A nanobody against a peptidyl-prolyl cis-trans isomerase

The target, a peptidyl-prolyl cis-trans isomerase, has the sequence MATTTPSGLQIDDVQTGSGAEAKAGRSVQVHYTGWLHDPKAPNGRGQKFDSSKDRNDPFEFSLGAGMVIRGWDEGVQGMKEGGVRVLTIPAELGYGARGAGGVIPPNATLVFEVELLKA

The starting binder, a nanobody of 115 residues, has the sequence EVQLVESGGGLVQTGDSLRLSCAASGSTLGINDMAWFRQAPGKQRELVARVNQILYEIYADFAKVRFTISRDTAKQTVYLQMSSLRPEDTAVYYCAVYKRGSYYWGQGTQVTVSS

Computed backbone of the complex, before any changes:
Amino acid sequence: MATTTPSGLQIDDVQTGSGAEAKAGRSVQVHYTGWLHDPKAPNGRGQKFDSSKDRNDPFEFSLGAGMVIRGWDEGVQGMKEGGVRVLTIPAELGYGARGAGGVIPPNATLVFEVELLKA
Amino acid sequence: EVQLVESGGGLVQTGDSLRLSCAASGSTLGINDMAWFRQAPGKQRELVARVNQILYEIYADFAKVRFTISRDTAKQTVYLQMSSLRPEDTAVYYCAVYKRGSYYWGQGTQVTVSS
Repeated sequence: MATTTPSGLQIDDVQTGSGAEAKAGRSVQVHYTGWLHDPKAPNGRGQKFDSSKDRNDPFEFSLGAGMVIRGWDEGVQGMKEGGVRVLTIPAELGYGARGAGGVIPPNATLVFEVELLKA
Repeated sequence: EVQLVESGGGLVQTGDSLRLSCAASGSTLGINDMAWFRQAPGKQRELVARVNQILYEIYADFAKVRFTISRDTAKQTVYLQMSSLRPEDTAVYYCAVYKRGSYYWGQGTQVTVSS
């Protein structure tokens, strides 16, 4: 069941994990898949633009440190190892008006599926 | 080991544009951030911009408007597009990658902006 936070972030806990909890100030490791949001697409998943699973290259970052888009810094907190969240991220919590490297257009809403591997 | 090869530096005039590139090779799995730093004569090395695996870009304040970082993750290549160059942008520009808690550095490429 999806919830929308006061920031406008939509969080859907697809699978609740059982291991360590992801907390701000700690390093976490995830697999992710990202799509451009398309309201006409199934589950809003339009064009896939990246997946760490396709590269077998898990992504590690310091949670809550501004090293990732704000939707991730907010949306990954509270996940437990083995858990999967789907984050629908408005542009202001994503890449904003600037977009990213020709892959993410300006003002894009994004959908990310995030699996927490280590917390 | 990760090896980094920068290219694209040179001598340009005020107002010109220049594009730097840096390819990572060798042991490239697990590269988190790719970044550009610069070091002007007599100054400490400073971040210009970095971009991580999910293409999130972070810029120093001086670079936000005039510089654009981009990354081709499949090729493990990072670019810095510099526009409206000024003499104060004169520096050695270094490519860097952050992998598993450690930075790896290129040899640097000289950018000189004449008035």

The site on the target is a hydrophobic pocket formed by Y32, F59, V68, I69, W72 and Y95. One rim carries R55, N56 and D57, and another is a loop running from R98 to V103. The binder places CDR2 in the pocket and CDR1 beside the D57 rim. Residues are numbered sequentially along each chain, not by an antibody scheme.

All structures and binding effects described here are computed, and none is measured. Each variant is built from, and compared with, the best design so far, called the template.

The first variant combines G30S in CDR1 with I58K in CDR2. The backbone of G30 hydrogen-bonds to target D57, while I58 only grazes target G66 and M67. The pair gives a predicted gain and becomes the template. S30 keeps the backbone bond, and K58 forms a new one to the backbone of G66. Elsewhere, binder S70 meets target G101, while binder N32 and N52 lose contact with target F59. The lysine's bond is a plausible cause, but neither substitution is tested alone.

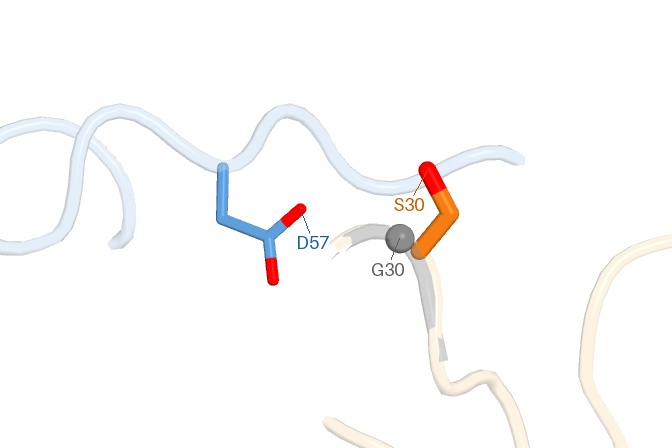
G30S beside target D57, with the old side chain in gray, the new one in orange and the target in blue. Here and below, any dashes link polar atoms that lie close in one sampled model; the text follows the consensus of the predictions, so the two can differ.

S30D alters the serine just introduced, whose backbone bonds to target D57. The result is a predicted loss. The bond survives, but the new carboxylate lies close to that of D57, and repulsion between them is the likely cost.

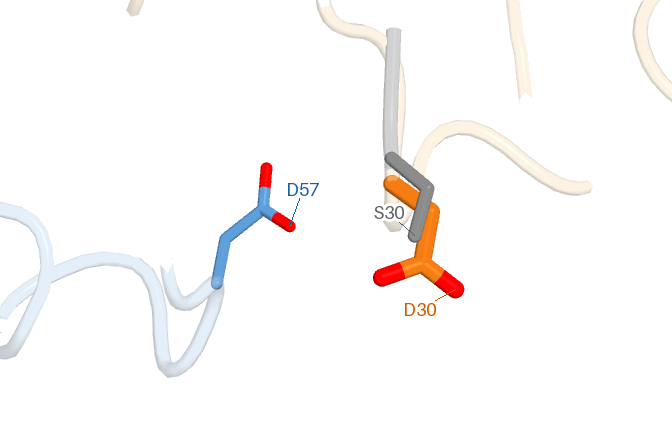
S30D with target D57.

Binder L55 rests against target V103. Replacing it with arginine, L55R, leaves predicted binding essentially unchanged, and the template stands. The arginine keeps the V103 contact and reaches target D50, forming a salt bridge. The attraction may be offset by the cost of stripping water from two charged groups.

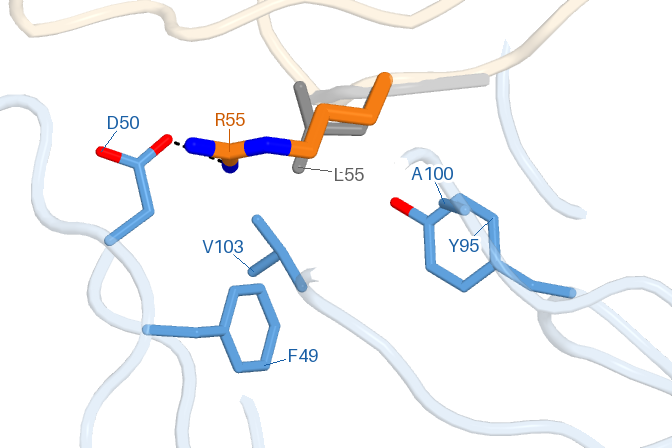
L55R among target F49, D50, Y95, A100 and V103.

I54T changes the binder residue that sits in the pocket, where it touches target Y32, F59, V68 and W72 and bonds through its backbone to Y95. A predicted loss follows. Threonine retains the bond and the aromatic neighbors but no longer reaches V68, and binder S70 leaves target G101. A shorter, more polar side chain probably fills this greasy cavity less well.

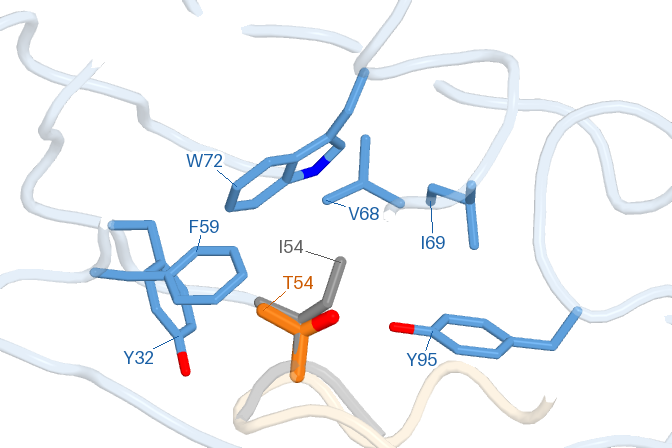
I54T among target Y32, F59, V68, I69, W72 and Y95.

Binder N52 hydrogen-bonds to the backbone of target M67. The substitution N52D brings a large predicted loss. Aspartate makes only glancing contact with target F59, M67 and V68, and both the bond and the S70 contact disappear. Although similar in shape, it lacks the amide NH2 that can donate to a backbone carbonyl, and it probably pays further for placing a charge among nonpolar groups.

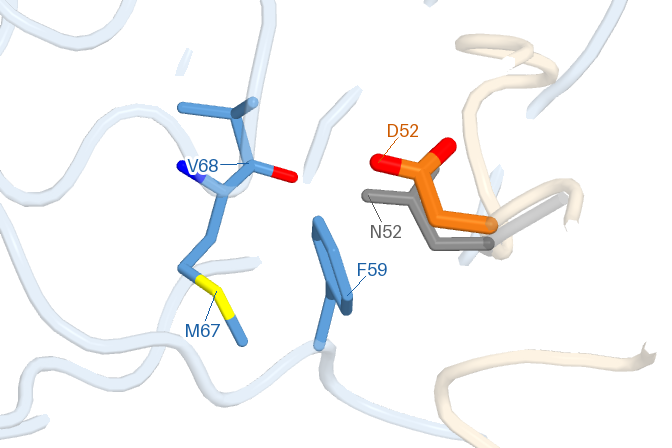
N52D near target F59, M67 and V68.

I54V returns to the isoleucine that spans target Y32, F59, V68 and W72. This variant shows a predicted loss. Like threonine, valine keeps the aromatic contacts and the Y95 bond but falls short of V68. Since valine is nonpolar, the shared defect appears to be length: one carbon fewer leaves the pocket incompletely filled.

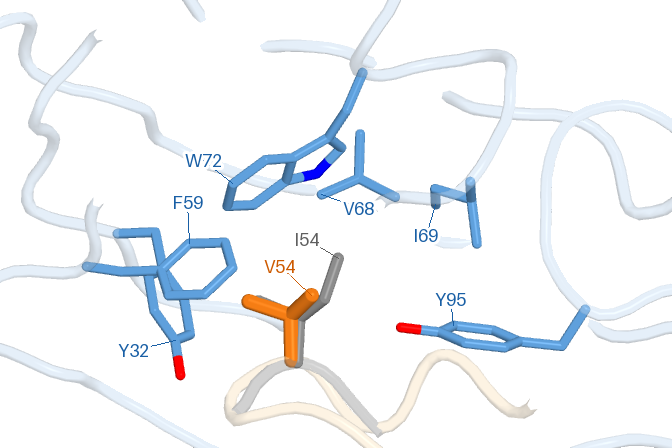
I54V among target Y32, F59, V68, I69, W72 and Y95.

In N52S, serine replaces the asparagine bonded to the backbone of target M67. There is a predicted loss, smaller than with aspartate. Serine merely brushes target F59 and M67, and binder S70 loses its contact, although binder Y98 gains one with M67. Both replacements forfeit the hydrogen bond, which suggests that the position needs a donor with asparagine's reach. Serine's neutrality may explain its milder penalty.

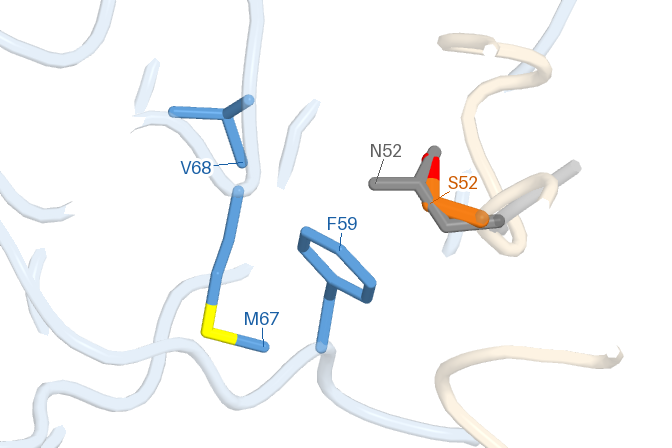
N52S near target F59, M67 and V68.

Binder Y56 lies across target M67, V68, I69 and Y95. Exchanging it for leucine, Y56L, leads to a predicted loss. Of the four partners only V68 remains. Hydrophobicity alone seems insufficient here, as leucine cannot cover the surface that the broad ring does.

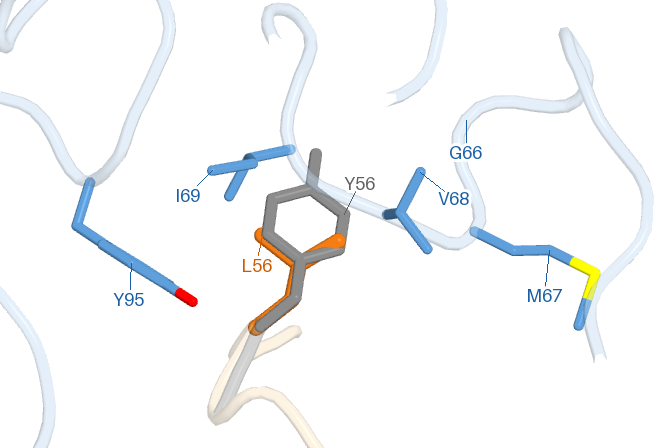
Y56L among target G66, M67, V68, I69 and Y95.

T28E modifies a CDR1 residue that makes only marginal contact with target D57. The predicted loss is large. The glutamate finds no lasting partner on the target, while binder S30 gains a hydrogen bond to D57. These contacts do not explain the size of the effect, though added negative charge near an acidic rim may contribute.

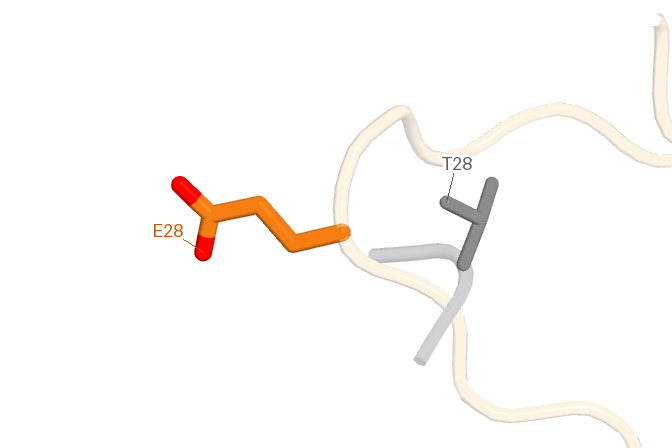
T28E, with no target residue close enough to be drawn.

L55F puts an aromatic ring in place of the leucine that leans on target V103. It yields a predicted gain and joins the template. Phenylalanine touches both V103 and target D50. Arginine reached the same two residues without benefit, so the advantage probably comes from covering them with a flat, uncharged surface that is cheap to remove from water.

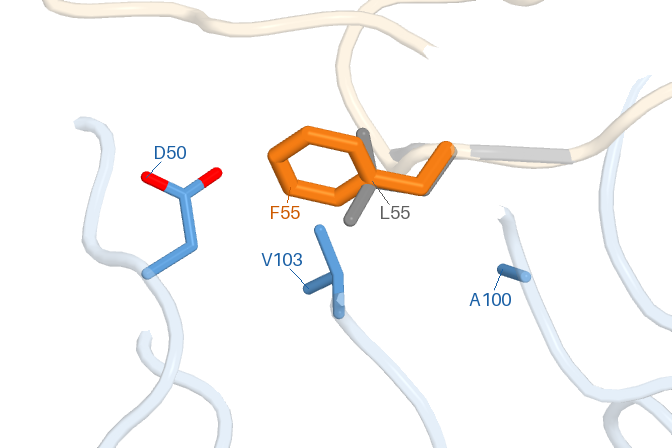
F55 replacing leucine beside target D50, A100 and V103.

The next variant pairs Q53R with Y56I. Binder Q53 bonds through its backbone to target Y32, bonds to the backbone of D57 and lies against F59, while Y56 covers target M67, V68, I69 and Y95. Together the substitutions produce a predicted loss. R53 retains all three partners and adds a salt bridge to D57, but I56 holds only V68 and I69. Binder N32 also loses its bond to target E60, and binder E57 and Y59 lose their polar links to target R98. The missing ring would fit the Y56L result, but the effect of the arginine cannot be separated.

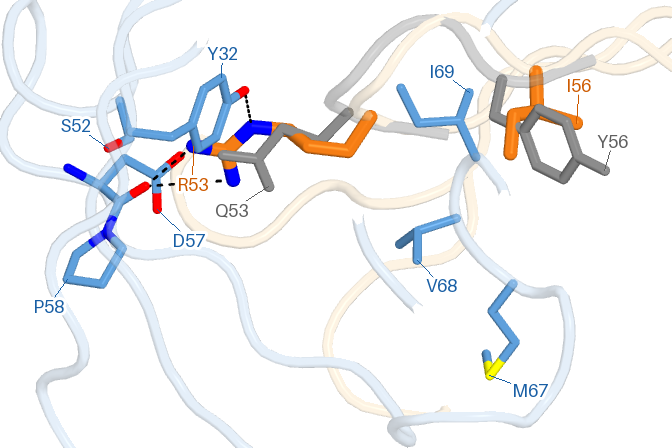
Q53R and Y56I with target Y32, S52, D57, P58, M67, V68 and I69.

Binder N32 hydrogen-bonds to the backbone of target E60. With N32L, the design suffers a large predicted loss. Leucine cannot make that bond and settles against target R55 instead. Binder L29 and S30 let go of target D57, and binder T73 parts from R55. The asparagine thus appears to hold CDR1 in register along the rim.

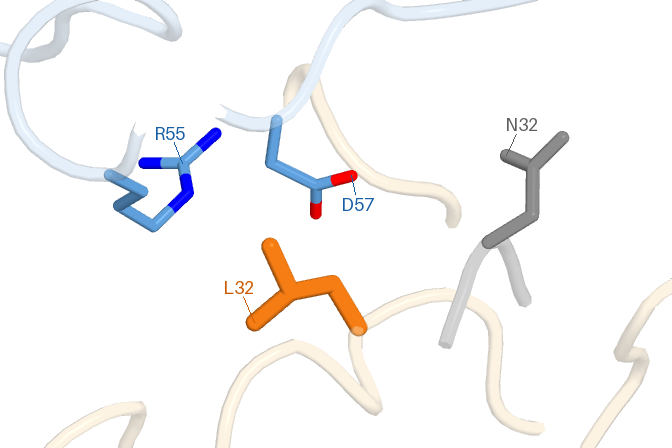
N32L with target R55 and D57, the old binder laid onto the new pose.

Y59H replaces a binder tyrosine that both lies against target R98 and hydrogen-bonds to it. The outcome is a large predicted loss. Histidine makes no stable contact, and the binder shifts on the target. Binder I54 now meets target F112, F55 meets target F59, and S30 trades its backbone bond to D57 for a different hydrogen bond, while the L29 contact and the N32 bond vanish. The tyrosine's hold on R98 probably helps orient the whole binder.

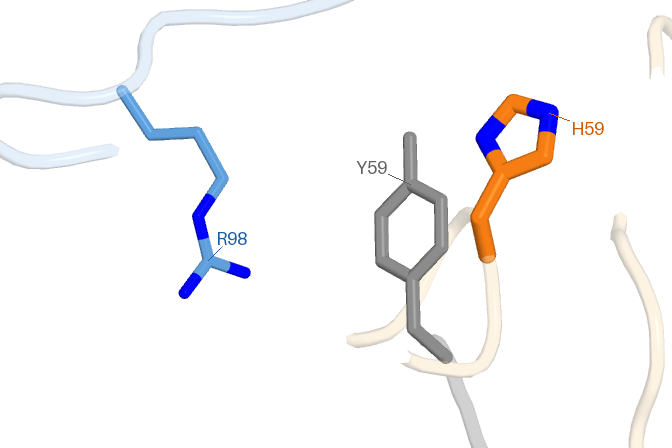
Y59H with target R98.

I54N and E57S are introduced together. Binder I54 fills the pocket, while E57 forms a salt bridge with target R98, touches A100 and bonds to the backbone of G101. A large predicted loss results. N54 keeps only target F59 and the backbone bond to Y95, S57 has no steady partner, and binder S70 leaves G101. Both the underfilled pocket and the released loop are likely to matter, in unknown proportion.

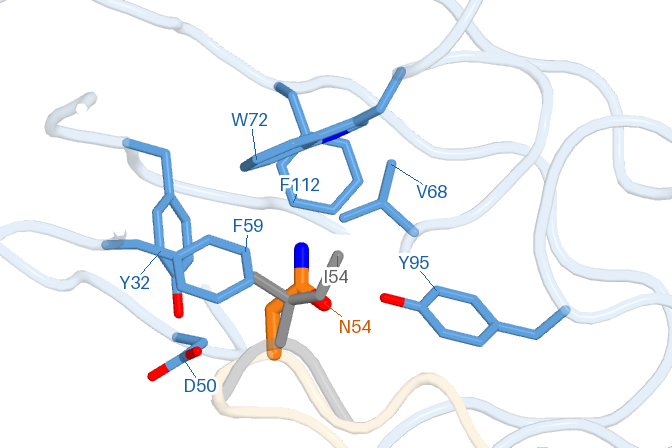
I54N among target Y32, D50, F59, V68, W72, Y95 and F112.

Y56W enlarges the ring that covers target M67, V68, I69 and Y95. The substitution registers as a predicted loss. Tryptophan gives up all four partners and lies against target A100 and G101. It is apparently too bulky for the tyrosine's place, so shape seems to count as much as aromatic character.

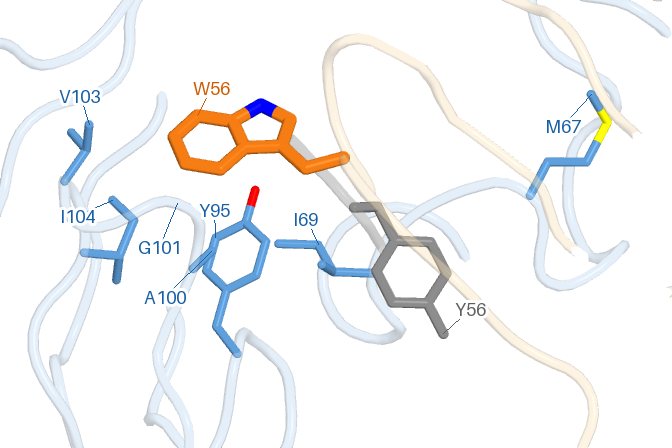
Y56W with target M67, I69, Y95, A100, G101, V103 and I104.

Q53S shortens the glutamine that links target Y32, D57 and F59. This causes a large predicted loss. Serine keeps only the F59 contact, and the backbone bonds from binder K64 and F67 to target R98 also break. Binder N32 and N52 regain target F59 and S30 adds a bond to D57, but these do not compensate. Glutamine's length probably lets it reach the rim while seating CDR2 in the pocket.

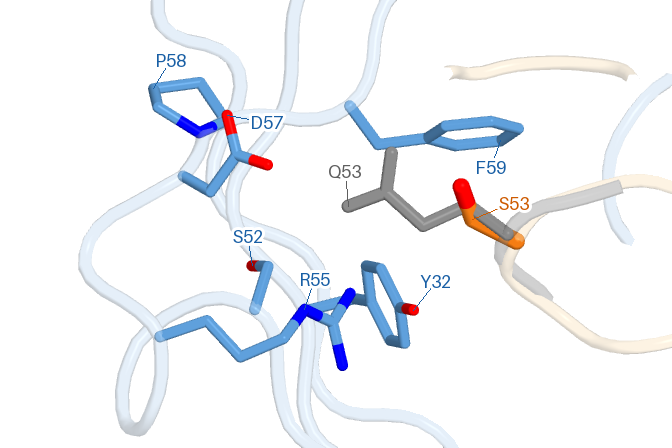
Q53S with target Y32, S52, R55, D57, P58 and F59.

Binder L29 rests against target D57. Its replacement by arginine, L29R, gives a predicted gain and is kept. The arginine preserves that contact and adds a hydrogen bond to the backbone of target N56. A long, positively charged donor plausibly suits this polar rim, although no salt bridge with D57 appears.

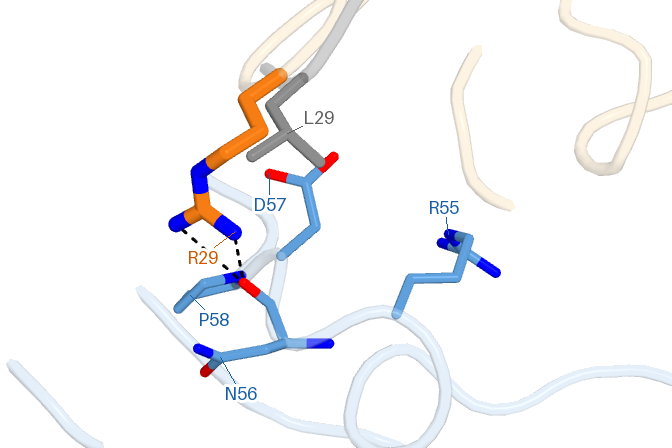
L29R with target R55, N56, D57 and P58.

The best design overall carries L29R, G30S, L55F and I58K. It shows a large predicted gain over the starting nanobody, and its interface is modelled with confidence. Its sequence is EVQLVESGGGLVQTGDSLRLSCAASGSTRSINDMAWFRQAPGKQRELVARVNQIFYEKYADFAKVRFTISRDTAKQTVYLQMSSLRPEDTAVYYCAVYKRGSYYWGQGTQVTVSS

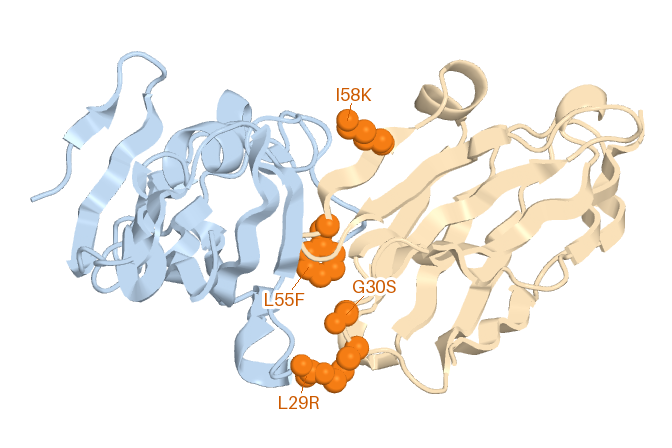
The final complex, with the target in pale blue, the binder in pale orange and the side chains that differ from the start as orange spheres.

For this target, the predictions favor a closely fitted hydrophobic center in CDR2: isoleucine at binder position 54, long enough to reach target V68, tyrosine at 56, and phenylalanine at 55 against target D50 and V103. Around it they favor amides that bond to the target's backbone, with binder N32 at E60, N52 at M67 and Q53 at D57. The target's R98 loop is best held by binder Y59, probably helped by E57, which was never changed alone. At the edges, arginine is favored at binder position 29, and S30 with K58 as a pair.

The same predictions argue against acidic residues at binder positions 28, 30 and 52, against shorter side chains at 52, 53, 54 and 59, against leucine at 32, and against either an aliphatic residue or a larger ring at 56. An added salt bridge does not by itself ensure a predicted gain, and the favored changes leave the pocket contacts and backbone hydrogen bonds intact while extending the interface around them.